# Designing a minibinder against a DNA-binding protein

The target is a DNA-binding protein, or possibly one domain of it. Its binding site consists of helical surface and an adjoining loop.

Target sequence: MKDLVTRVELWAEEKGLLSADPIAQFFKVLEENNEIIDAYNKNNIDNLKDGIGDTAVTLIILSKQMNLDIEFDSHSNFIHKDVRVVLLSNINRLGYIADSFAQKIIYEQTFMPDIKTDITLVWFSLVSIANHFGTTIEECLQIAYDEIKNRKGKMIGDTFVKEEDLNVK

Starting binder, 69 residues: MATRKELEVALKAGVRKMRPEDQERVREVFEEAYDAGAPSDELYFALLFTGPRGPDPLISALRKVEAKA

Backbone model:
């Protein structure tokens, strides 16, 4: 797991993502987390694995941007027997992160909010969701990394744009 | 079942806006419930959902979960 997390961080550094606005990266976390919900509604396990892995990638990048020392581990457990409780709890925790970023803007704070604990709790939810569907967060993260490791593109503002999307009018 | 590590992170999140003495009170009640064998999933979600309401509501919730041990 540690090696795979390091590879994602190195990829993000190479692509120039680590200096981008963390709020932009948090919106990417929300986009990918929405794909988990979409896959759940459609009973699509392959899309579920992609959603979990992509969310994990975005969460690792966000944490590195904010210089958070988070232990992104994989373990086998079920935080709750009903996965809907885990899914709902995760949405609630993402809301706390959103609240922290919104307060930074509203009150013109010069420091980044303390979201380390909240990111860690989101990660625990991803681990449990993966296990509920017969996979692991490590497998999901490996799939996501294999998709991005040779990806071409560049930063446009605070967003990484794939090379194929650069030619779209 | 929430792991001990997951419970520790949930506890930190649940008490983070409390005064230090209230954080200590809550931790003591949490440890009593944990040591009594209270269901860890209910402890985890009490910490996360009731913790924001303050120390007294959270202590009450933890005592109720302990009673299920």
């Amino acid at each position: 797991m540690k090696d795979l997390v390091t590879r994602v961080e190195l990829w993000a550094e190479e692509k120039g993502l680590l200096s981008a606005d963390p709020i932009a990266q948090f919106f990417k976390v929300l986009e990918e987390n929405n794909e988990i919900i979409d896959a759940y509604n459609k009973n699509n396990i392959d899309n579920l694995k992609d959603g979990i892995g992509d969310t994990a990638v975005t969460l690792i990048i966000l944490s590195k941007q904010m210089n958070l020392d988070i232990e992104f581990d994989s373990h086998s457990n079920f935080i709750h027997k009903d996965v809907r409780v885990v899914l709902l709890s995760n949405i609630n925790r993402l809301g706390y992160i959103a609240d922290s970023f919104a307060q930074k803007i509203i009150y013109e704070q010069t420091f980044m909010p303390d979201i380390k604990t909240d990111i860690t709790l989101v990660w625990f939810s991803l681990v449990s969701i993966a296990n509920h569907f017969g996979t692991t967060i490590e497998e999901c993260l490996q799939i996501a990394y294999d998709e991005i490791k040779n990806r071409k593109g560049k930063m446009i503002g605070d967003t990484f744009v794939k090379e194929e999307d650069l030619n779209v009018k | 079942m929430a792991t001990r590590k997951e419970l520790e992170v949930a506890l930190k999140a649940g008490v983070r806006k409390m005064r230090p003495e209230d954080q200590e009170r809550v931790r003591e009640v949490f440890e009593e419930a944990y040591d009594a064998g209270a269901p860890s999933d209910e402890l985890y979600f009490a910490l996360l959902f009731t913790g924001p309401r303050g120390p007294d509501p959270l202590i009450s919730a933890l005592r109720k979960v302990e009673a299920k041990a």

All structures and outcomes here are predictions from a model, and none has been checked by experiment. Each round mutates the parent, meaning the best design so far. In what follows, residues numbered up to 69 belong to the binder, and higher numbers belong to the target.

## Round 1: K5Y

Problem: What happens when tyrosine replaces K5 in the binder's first helix?

Solution: K5Y is favored by the calculation and joins the parent. The lysine's salt bridges to target E71 and D73 give way to tyrosine packing against F124. Binder Y44 also reaches F124, and A2 meets F78. Covering these aromatic rings is probably worth more than the lost charge pairs.

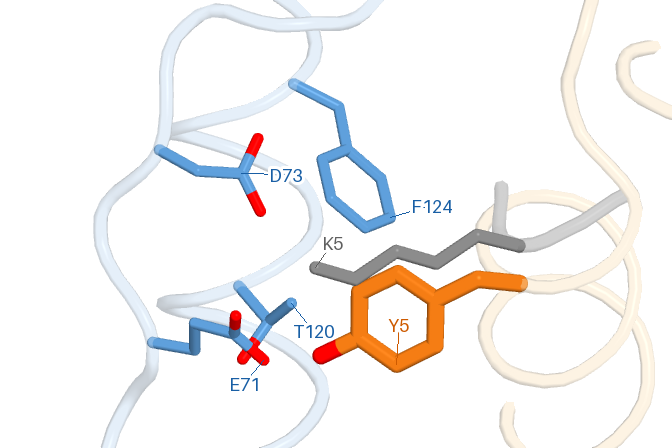
K5Y near E71, D73, T120 and F124, with the old side chain gray, the new one orange and target residues blue. The close-ups each come from a single predicted structure, whose polar contacts are dashed; a bond that most other predictions lack is treated as absent in the text.

## Round 2: A10L

Problem: How does leucine fare in place of A10 in helix 1?

Solution: The calculation strongly disfavors it, so the parent stays. Alanine only grazes target L121, and with leucine the binder cannot be placed reliably. There may be too little room for a larger side chain.

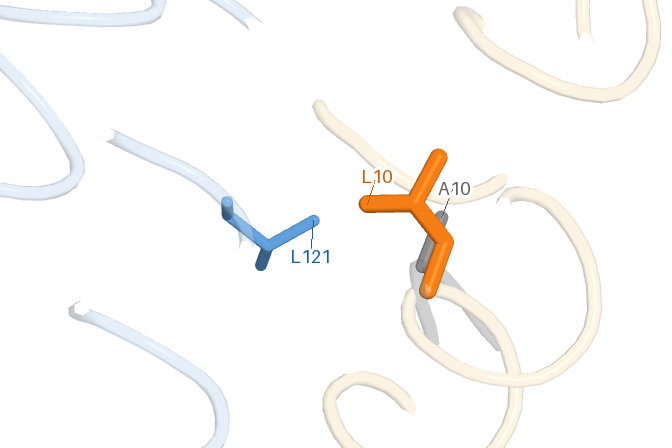
A10L beside target L121.

## Round 3: E6S

Problem: What comes of shortening E6, in helix 1, to serine?

Solution: The calculation is essentially indifferent, and E6S is not adopted. Serine still lies against target F124 but lacks glutamate's hydrogen bond to S76. Binder A2 and D41 gain hydrogen bonds to the backbone of N77 and I79, perhaps offsetting packing lost at F78, S89 and F124.

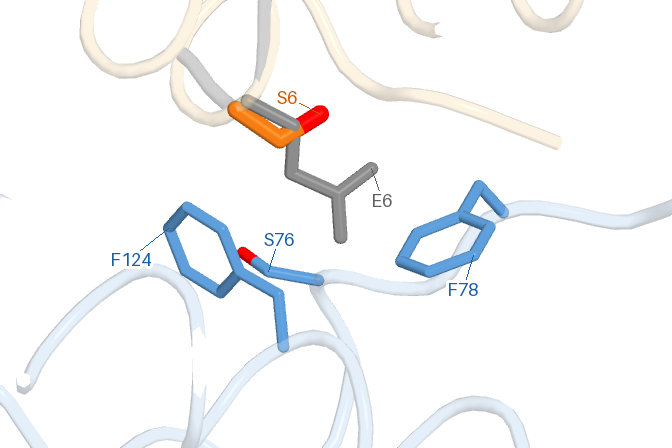
E6S with target S76, F78 and F124.

## Round 4: A10I, P39S, S40L, P52S

Problem: How does A10I in helix 1 combine with P39S in a loop and S40L and P52S in helix 3?

Solution: The set is strongly disfavored and dropped. I10 reaches target F78 and L121 and L40 meets N77, while the serines make little or no contact. Binder Y44, however, loses L121 and F124. Isoleucine may crowd it out, consistent with A10L, though no mutation is isolated here.

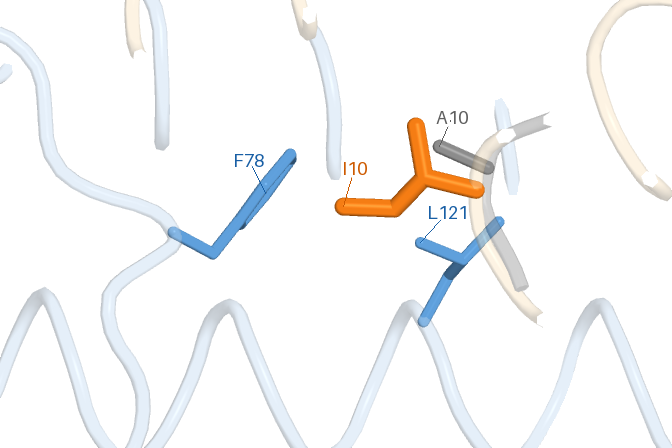
A10I with target F78 and L121.

## Round 5: R16K, Y44F, F49M, P52A

Problem: What follows from the loop mutation R16K with Y44F, F49M and P52A in helix 3?

Solution: The calculation heavily disfavors them, and the parent stands. K16 retains the salt bridge to target D118 without arginine's closeness to the positive R93, M49 still meets S89, and A52 engages Y96. F44 loses F124, a possible cost, but the contacts do not readily explain so large a drop.

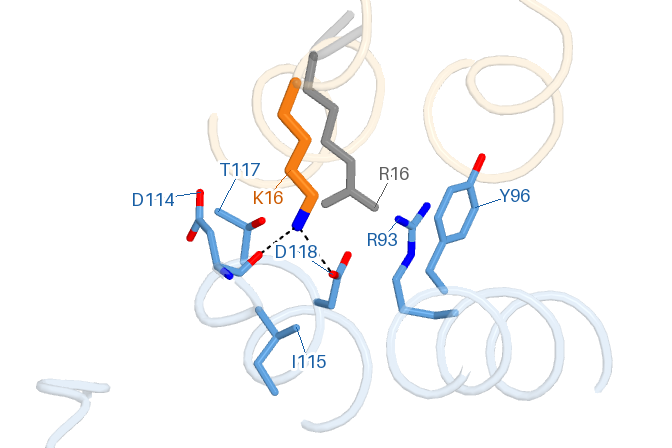
R16K among target residues including R93, D114 and D118.

## Round 6: Y5I, V9L, K12L, L48V

Problem: How do the aliphatic replacements Y5I, V9L and K12L in helix 1 and L48V in helix 3 perform?

Solution: They are strongly disfavored and discarded. Positions 5 and 44 lose target F124, positions 9 and 48 no longer rest on L121, and L12 finds no partner. The new side chains are all hydrophobic, which suggests that this patch also demands the appropriate shape.

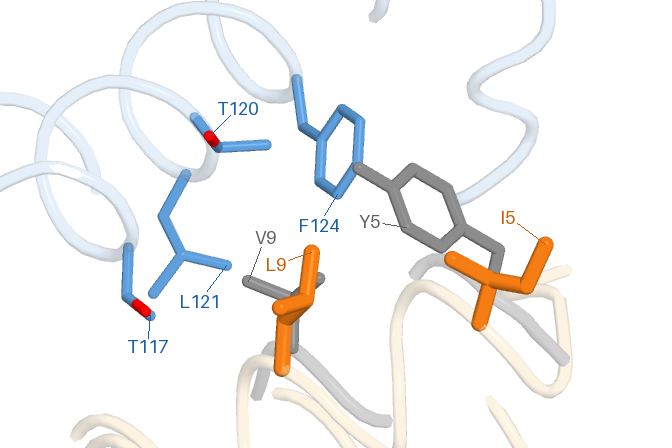
V9L and Y5I with target T117, T120, L121 and F124.

## Round 7: A13V

Problem: What does valine do in place of A13 in helix 1?

Solution: A13V is disfavored by the calculation, so alanine stays. Alanine skims target R93, T117 and L121, whereas valine presses against the latter two, and binder D41 gains a hydrogen bond to H80. These gains leave the result unexplained, although a beta-branched residue generally suits a helix less well than alanine.

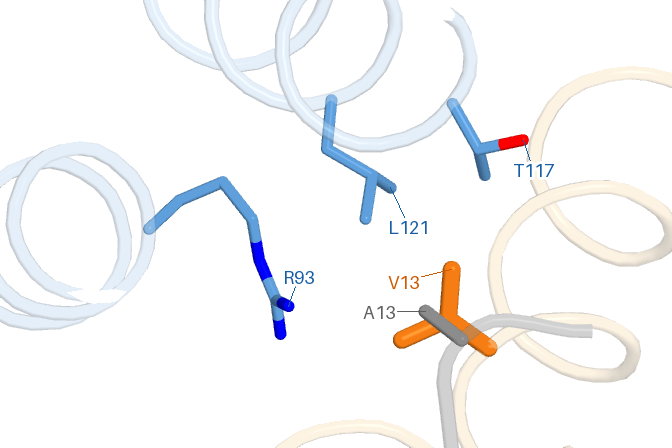
A13V with target R93, T117 and L121.

## Round 8: E6S, V15T, L47F, E66M

Problem: What if E6S returns with V15T in helix 1, L47F in helix 3 and E66M in helix 4?

Solution: The calculation favors the combination, and all four enter the parent. S6 again keeps target F124 and gives up S76. The backbones of M1 and A2 now hydrogen-bond to N77, and D41 to the I79 backbone, while some packing on F78 and S89 goes.

Positions 15, 47 and 66 have no lasting target contact before or after. Since E6S alone is neutral, one or more of them presumably helps indirectly, perhaps through the binder's own fold.

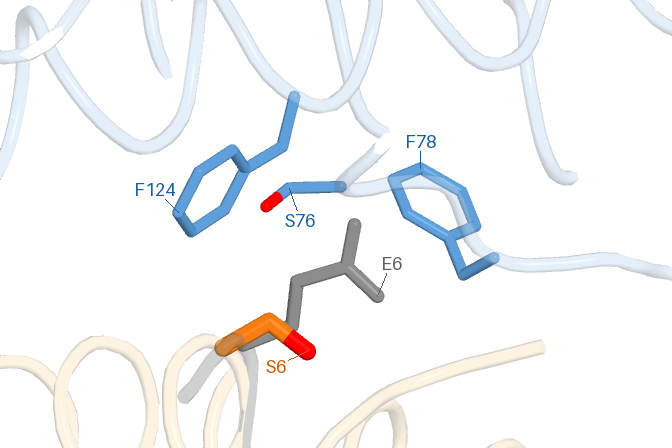
E6S near target S76, F78 and F124.

## Round 9: Y44M

Problem: How does methionine compare with Y44 in helix 3?

Solution: Y44M is strongly disfavored, and tyrosine remains. Its ring spans target F78, L121 and F124, while methionine reaches only F78. Binder F49 also loses N92. A broad, rigid ring seems suited to linking the target's loop with its helical patch.

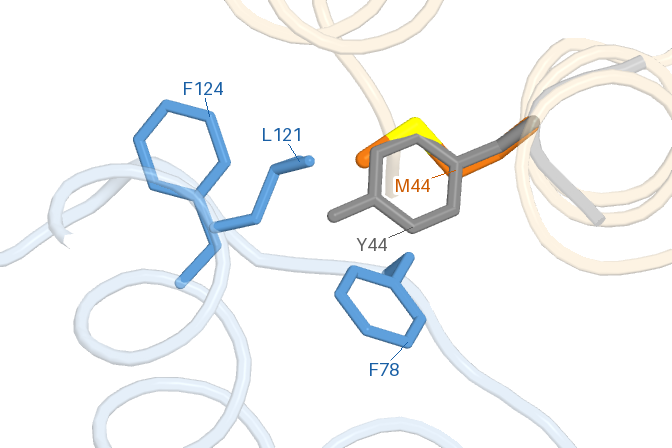
Y44M with target F78, L121 and F124.

## Round 10: A2R, Y5K, D41E, L48M

Problem: What results from A2R near the N-terminus, Y5K in helix 1, and D41E and L48M in helix 3?

Solution: By a wide margin, the calculation disfavors the set, and it is not kept. R2 trades target N77 for H75, K5 leaves F124 for a salt bridge with E71, and E41 loses the hydrogen bond to I79. M48 keeps L121 and adds R93. Undoing K5Y and loosening the bonds to the loop may both contribute.

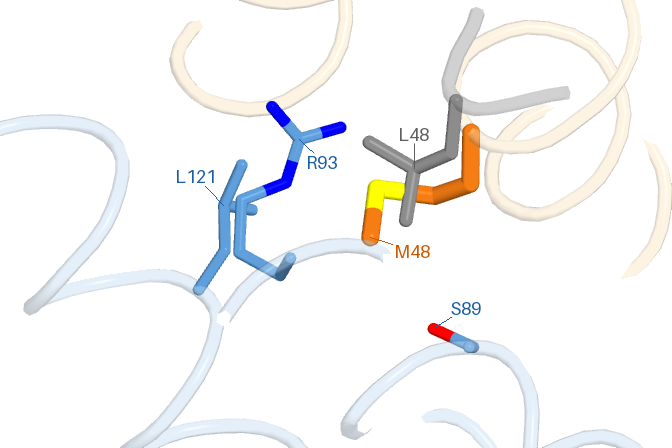
L48M with target S89, R93 and L121.

## Round 11: M1E, A2R, A13P, F45R

Problem: How does the binder respond to N-terminal M1E and A2R, with A13P in helix 1 and F45R in helix 3?

Solution: The variant is heavily disfavored and set aside. No dependable binding arrangement emerges. In the parent, M1 and A2 hold target N77, and F45 lies against F78, H80 and V85. Arginine may suit that largely nonpolar spot poorly, and proline, lacking a backbone NH, may distort helix 1.

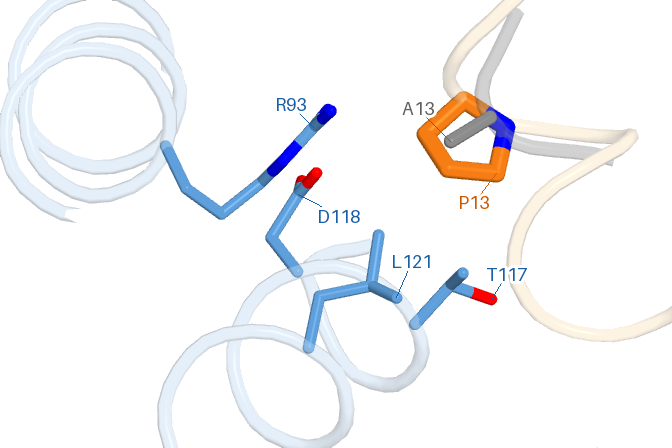
A13P with target R93, T117, D118 and L121.

## Round 12: Y5K, V9K, K12H, L48F

Problem: What is the effect of Y5K, V9K and K12H in helix 1, plus L48F in helix 3?

Solution: The calculation strongly disfavors them, leaving the parent unchanged. The complex is too uncertain to show new contacts. Y5, V9 and L48 together cover target T120, L121 and F124 in the parent, so the cost of burying lysine charges there is a plausible cause.

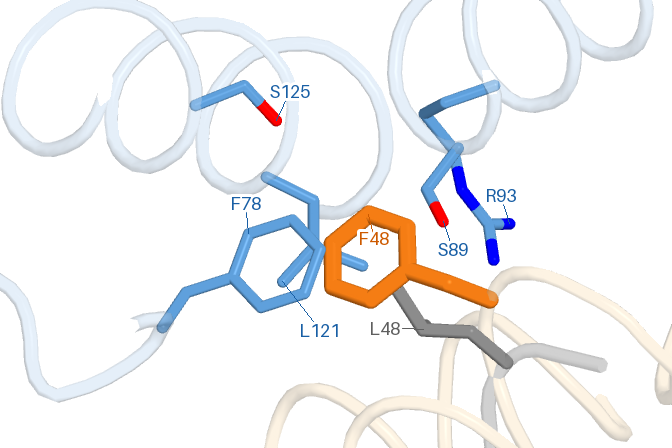
L48F among target residues including F78, R93 and L121.

## Round 13: R16Y, Y44I, F45W, P52Y

Problem: Where does R16Y in the loop lead when joined by Y44I, F45W and P52Y in helix 3?

Solution: This group is strongly disfavored and goes no further. W45 adds contacts with target I79, V86 and S89, but I44 loses L121 and F124. Neither new tyrosine engages the target, and the D118 salt bridge and N-terminal bonds to N77 disappear. Tryptophan's wider reach apparently cannot compensate.

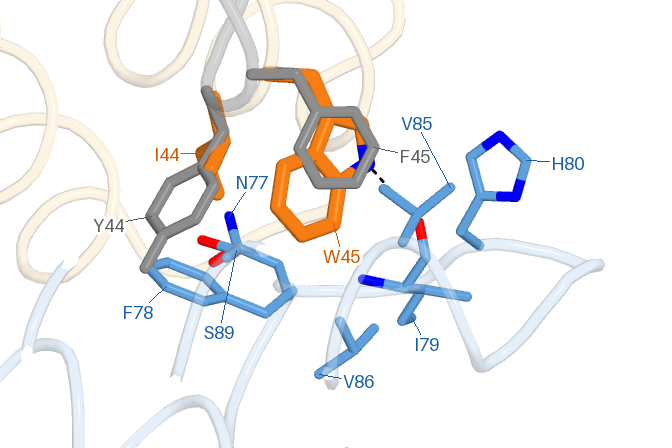
F45W and Y44I with target residues including F78, I79, H80 and V85.

## Round 14: Y44F

Problem: What happens if Y44 in helix 3 loses only its hydroxyl group?

Solution: Y44F is disfavored by the calculation and is not retained. Phenylalanine still touches target F78, L121 and F124, which may be why it costs less than methionine. Binder A2 loses its backbone hydrogen bond to N77, but the contacts reveal no direct role for the hydroxyl.

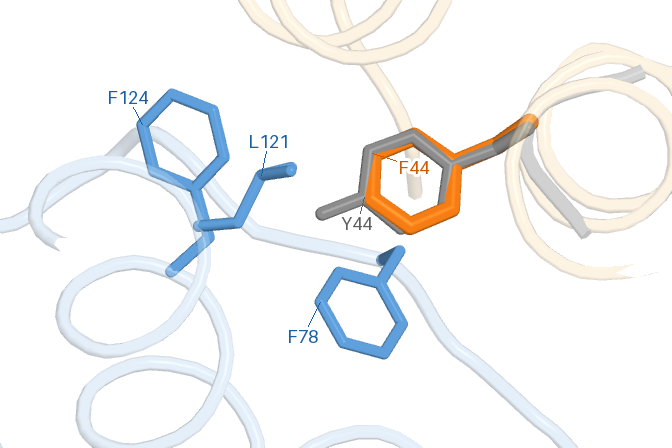
Y44F with target F78, L121 and F124.

## Round 15: A2V, D41Q, Y44F, L48F

Problem: How does A2V near the N-terminus fare alongside D41Q, Y44F and L48F in helix 3?

Solution: The calculation heavily disfavors the set, so the parent continues. The binder has no trustworthy placement. The replaced residues hold target N77, F78, I79, L121 and F124 between them. Y44F already carries a cost, and a ring at 48 might add crowding near L121.

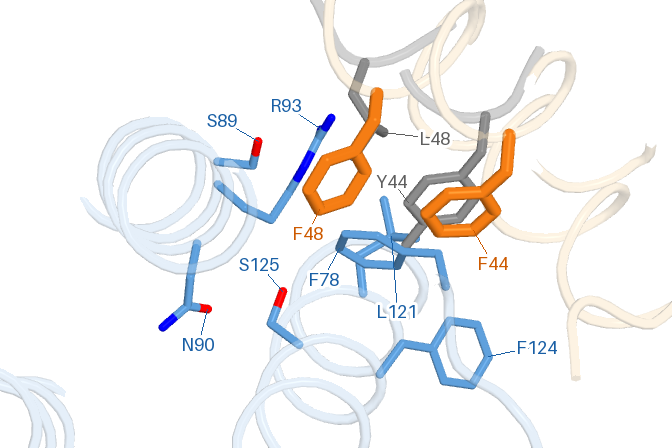
L48F and Y44F with target residues including F78, L121 and F124.

## Round 16: A2Y, K12D, A13K, F49L

Problem: What do N-terminal A2Y, K12D and A13K in helix 1, and F49L in helix 3 do together?

Solution: They are strongly disfavored and left behind. The model cannot settle on a complex. In the parent, A2 bonds to target N77, K12 and A13 brush T117, and F49 meets S89 and N92. Lysine at 13 could bring both bulk and like charge near R93, though the cause remains uncertain.

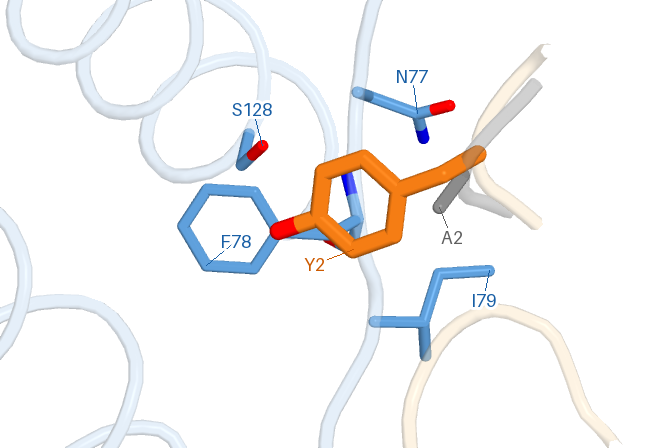
A2Y laid onto the earlier design's pose, with target N77, F78, I79 and S128.

## Round 17: V9A, A13R, L48D, D56S

Problem: What comes of V9A and A13R in helix 1, L48D in helix 3 and D56S in helix 4?

Solution: Strongly disfavored by the calculation, the variant is dropped. The binder shifts, forming salt bridges from R13 to target D118 and from D48 to R93, while S56 stays uninvolved. A9 loses T120 and F124, D48 leaves L121, and M1 and A2 release N77. As in round 1, charge pairs seem a poor substitute for nonpolar packing.

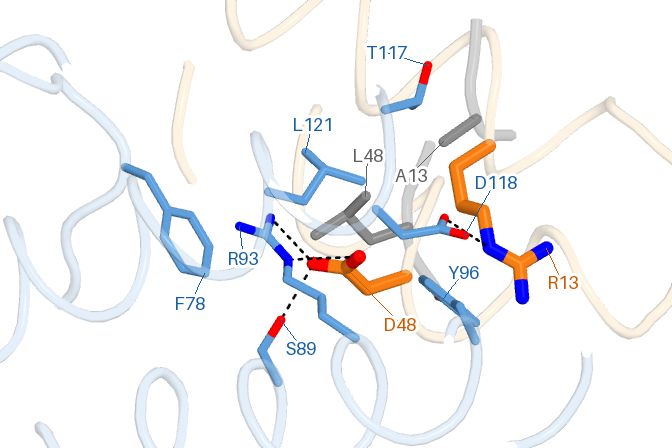
L48D and A13R with target residues including S89, R93, D118 and L121.

## Round 18: M1R

Problem: How does arginine fare as the binder's first residue?

Solution: The calculation disfavors M1R, and methionine stays. M1 hydrogen-bonds through its backbone to target N77, whereas R1 makes no persistent contact. Arginine has the same backbone groups, so the side chain may influence where the terminus sits.

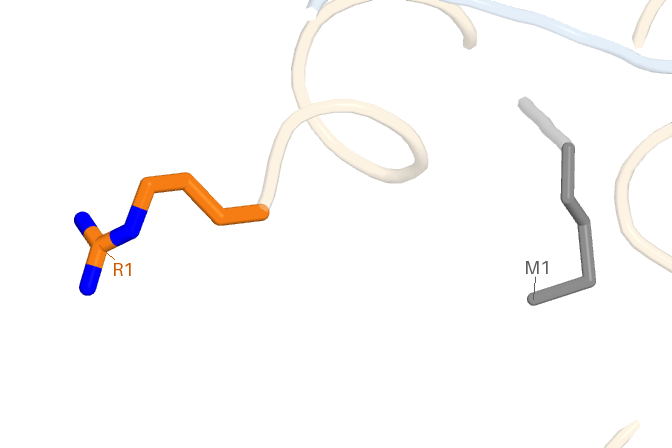
M1R with the old binder laid onto the new pose and no target residue close enough to draw.

## Round 19: V9Q, K12Y, D41Y, Y44I

Problem: What happens with V9Q and K12Y in helix 1 and D41Y and Y44I in helix 3?

Solution: The combination is heavily disfavored, and the parent holds. Q9 and Y12 hydrogen-bond to target T117 and D114 respectively, but positions 9 and 44 both lose L121 and F124. Y41 lacks the bond to I79, and the N-terminus releases N77. The new polar contacts probably cannot repay these losses.

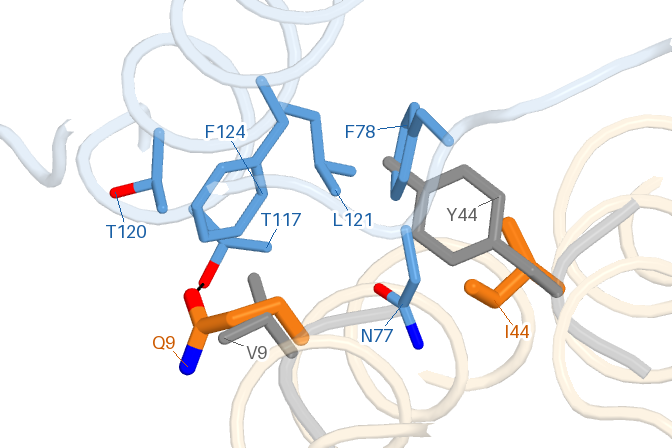
V9Q and Y44I with target residues including F78, T117, L121 and F124.

## The resulting design

The best design comes from round 8 and carries K5Y, E6S, V15T, L47F and E66M. The calculation strongly favors it over the start and predicts its interface with confidence.

Final sequence: MATRYSLEVALKAGTRKMRPEDQERVREVFEEAYDAGAPSDELYFAFLFTGPRGPDPLISALRKVMAKA

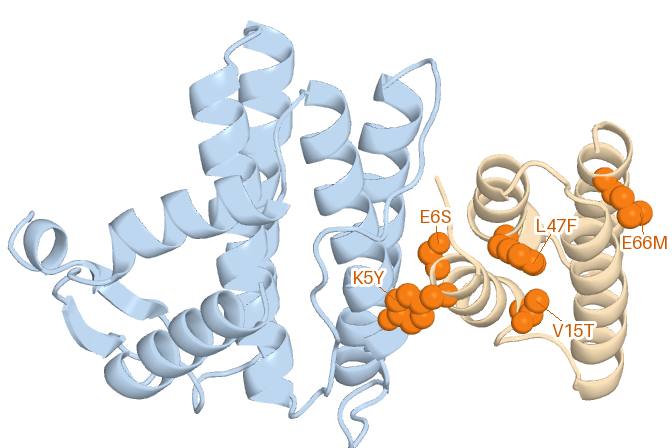
The final complex, with the target pale blue, the binder pale orange and side chains that differ from the start as orange spheres.

## What this target wants from a binder

The predictions favor closely fitted nonpolar packing over target F78, L121 and F124. The clearest evidence is for tyrosine at binder positions 5 and 44, with small alanines at 10 and 13. Aliphatic V9 and L48 and aromatic F45 and F49 complete the surface, although these are only ever changed in groups.

Around that core, the favored design holds target N77 through the backbones of M1 and A2, the I79 backbone through D41, and D118 through the positive R16. Position 6 accepts glutamate or serine.

The predictions argue against enlarging 10 or 13, removing the ring or hydroxyl at 44, placing arginine first, and trading core packing for salt bridges or hydrogen bonds. An added contact is best judged together with whatever it displaces.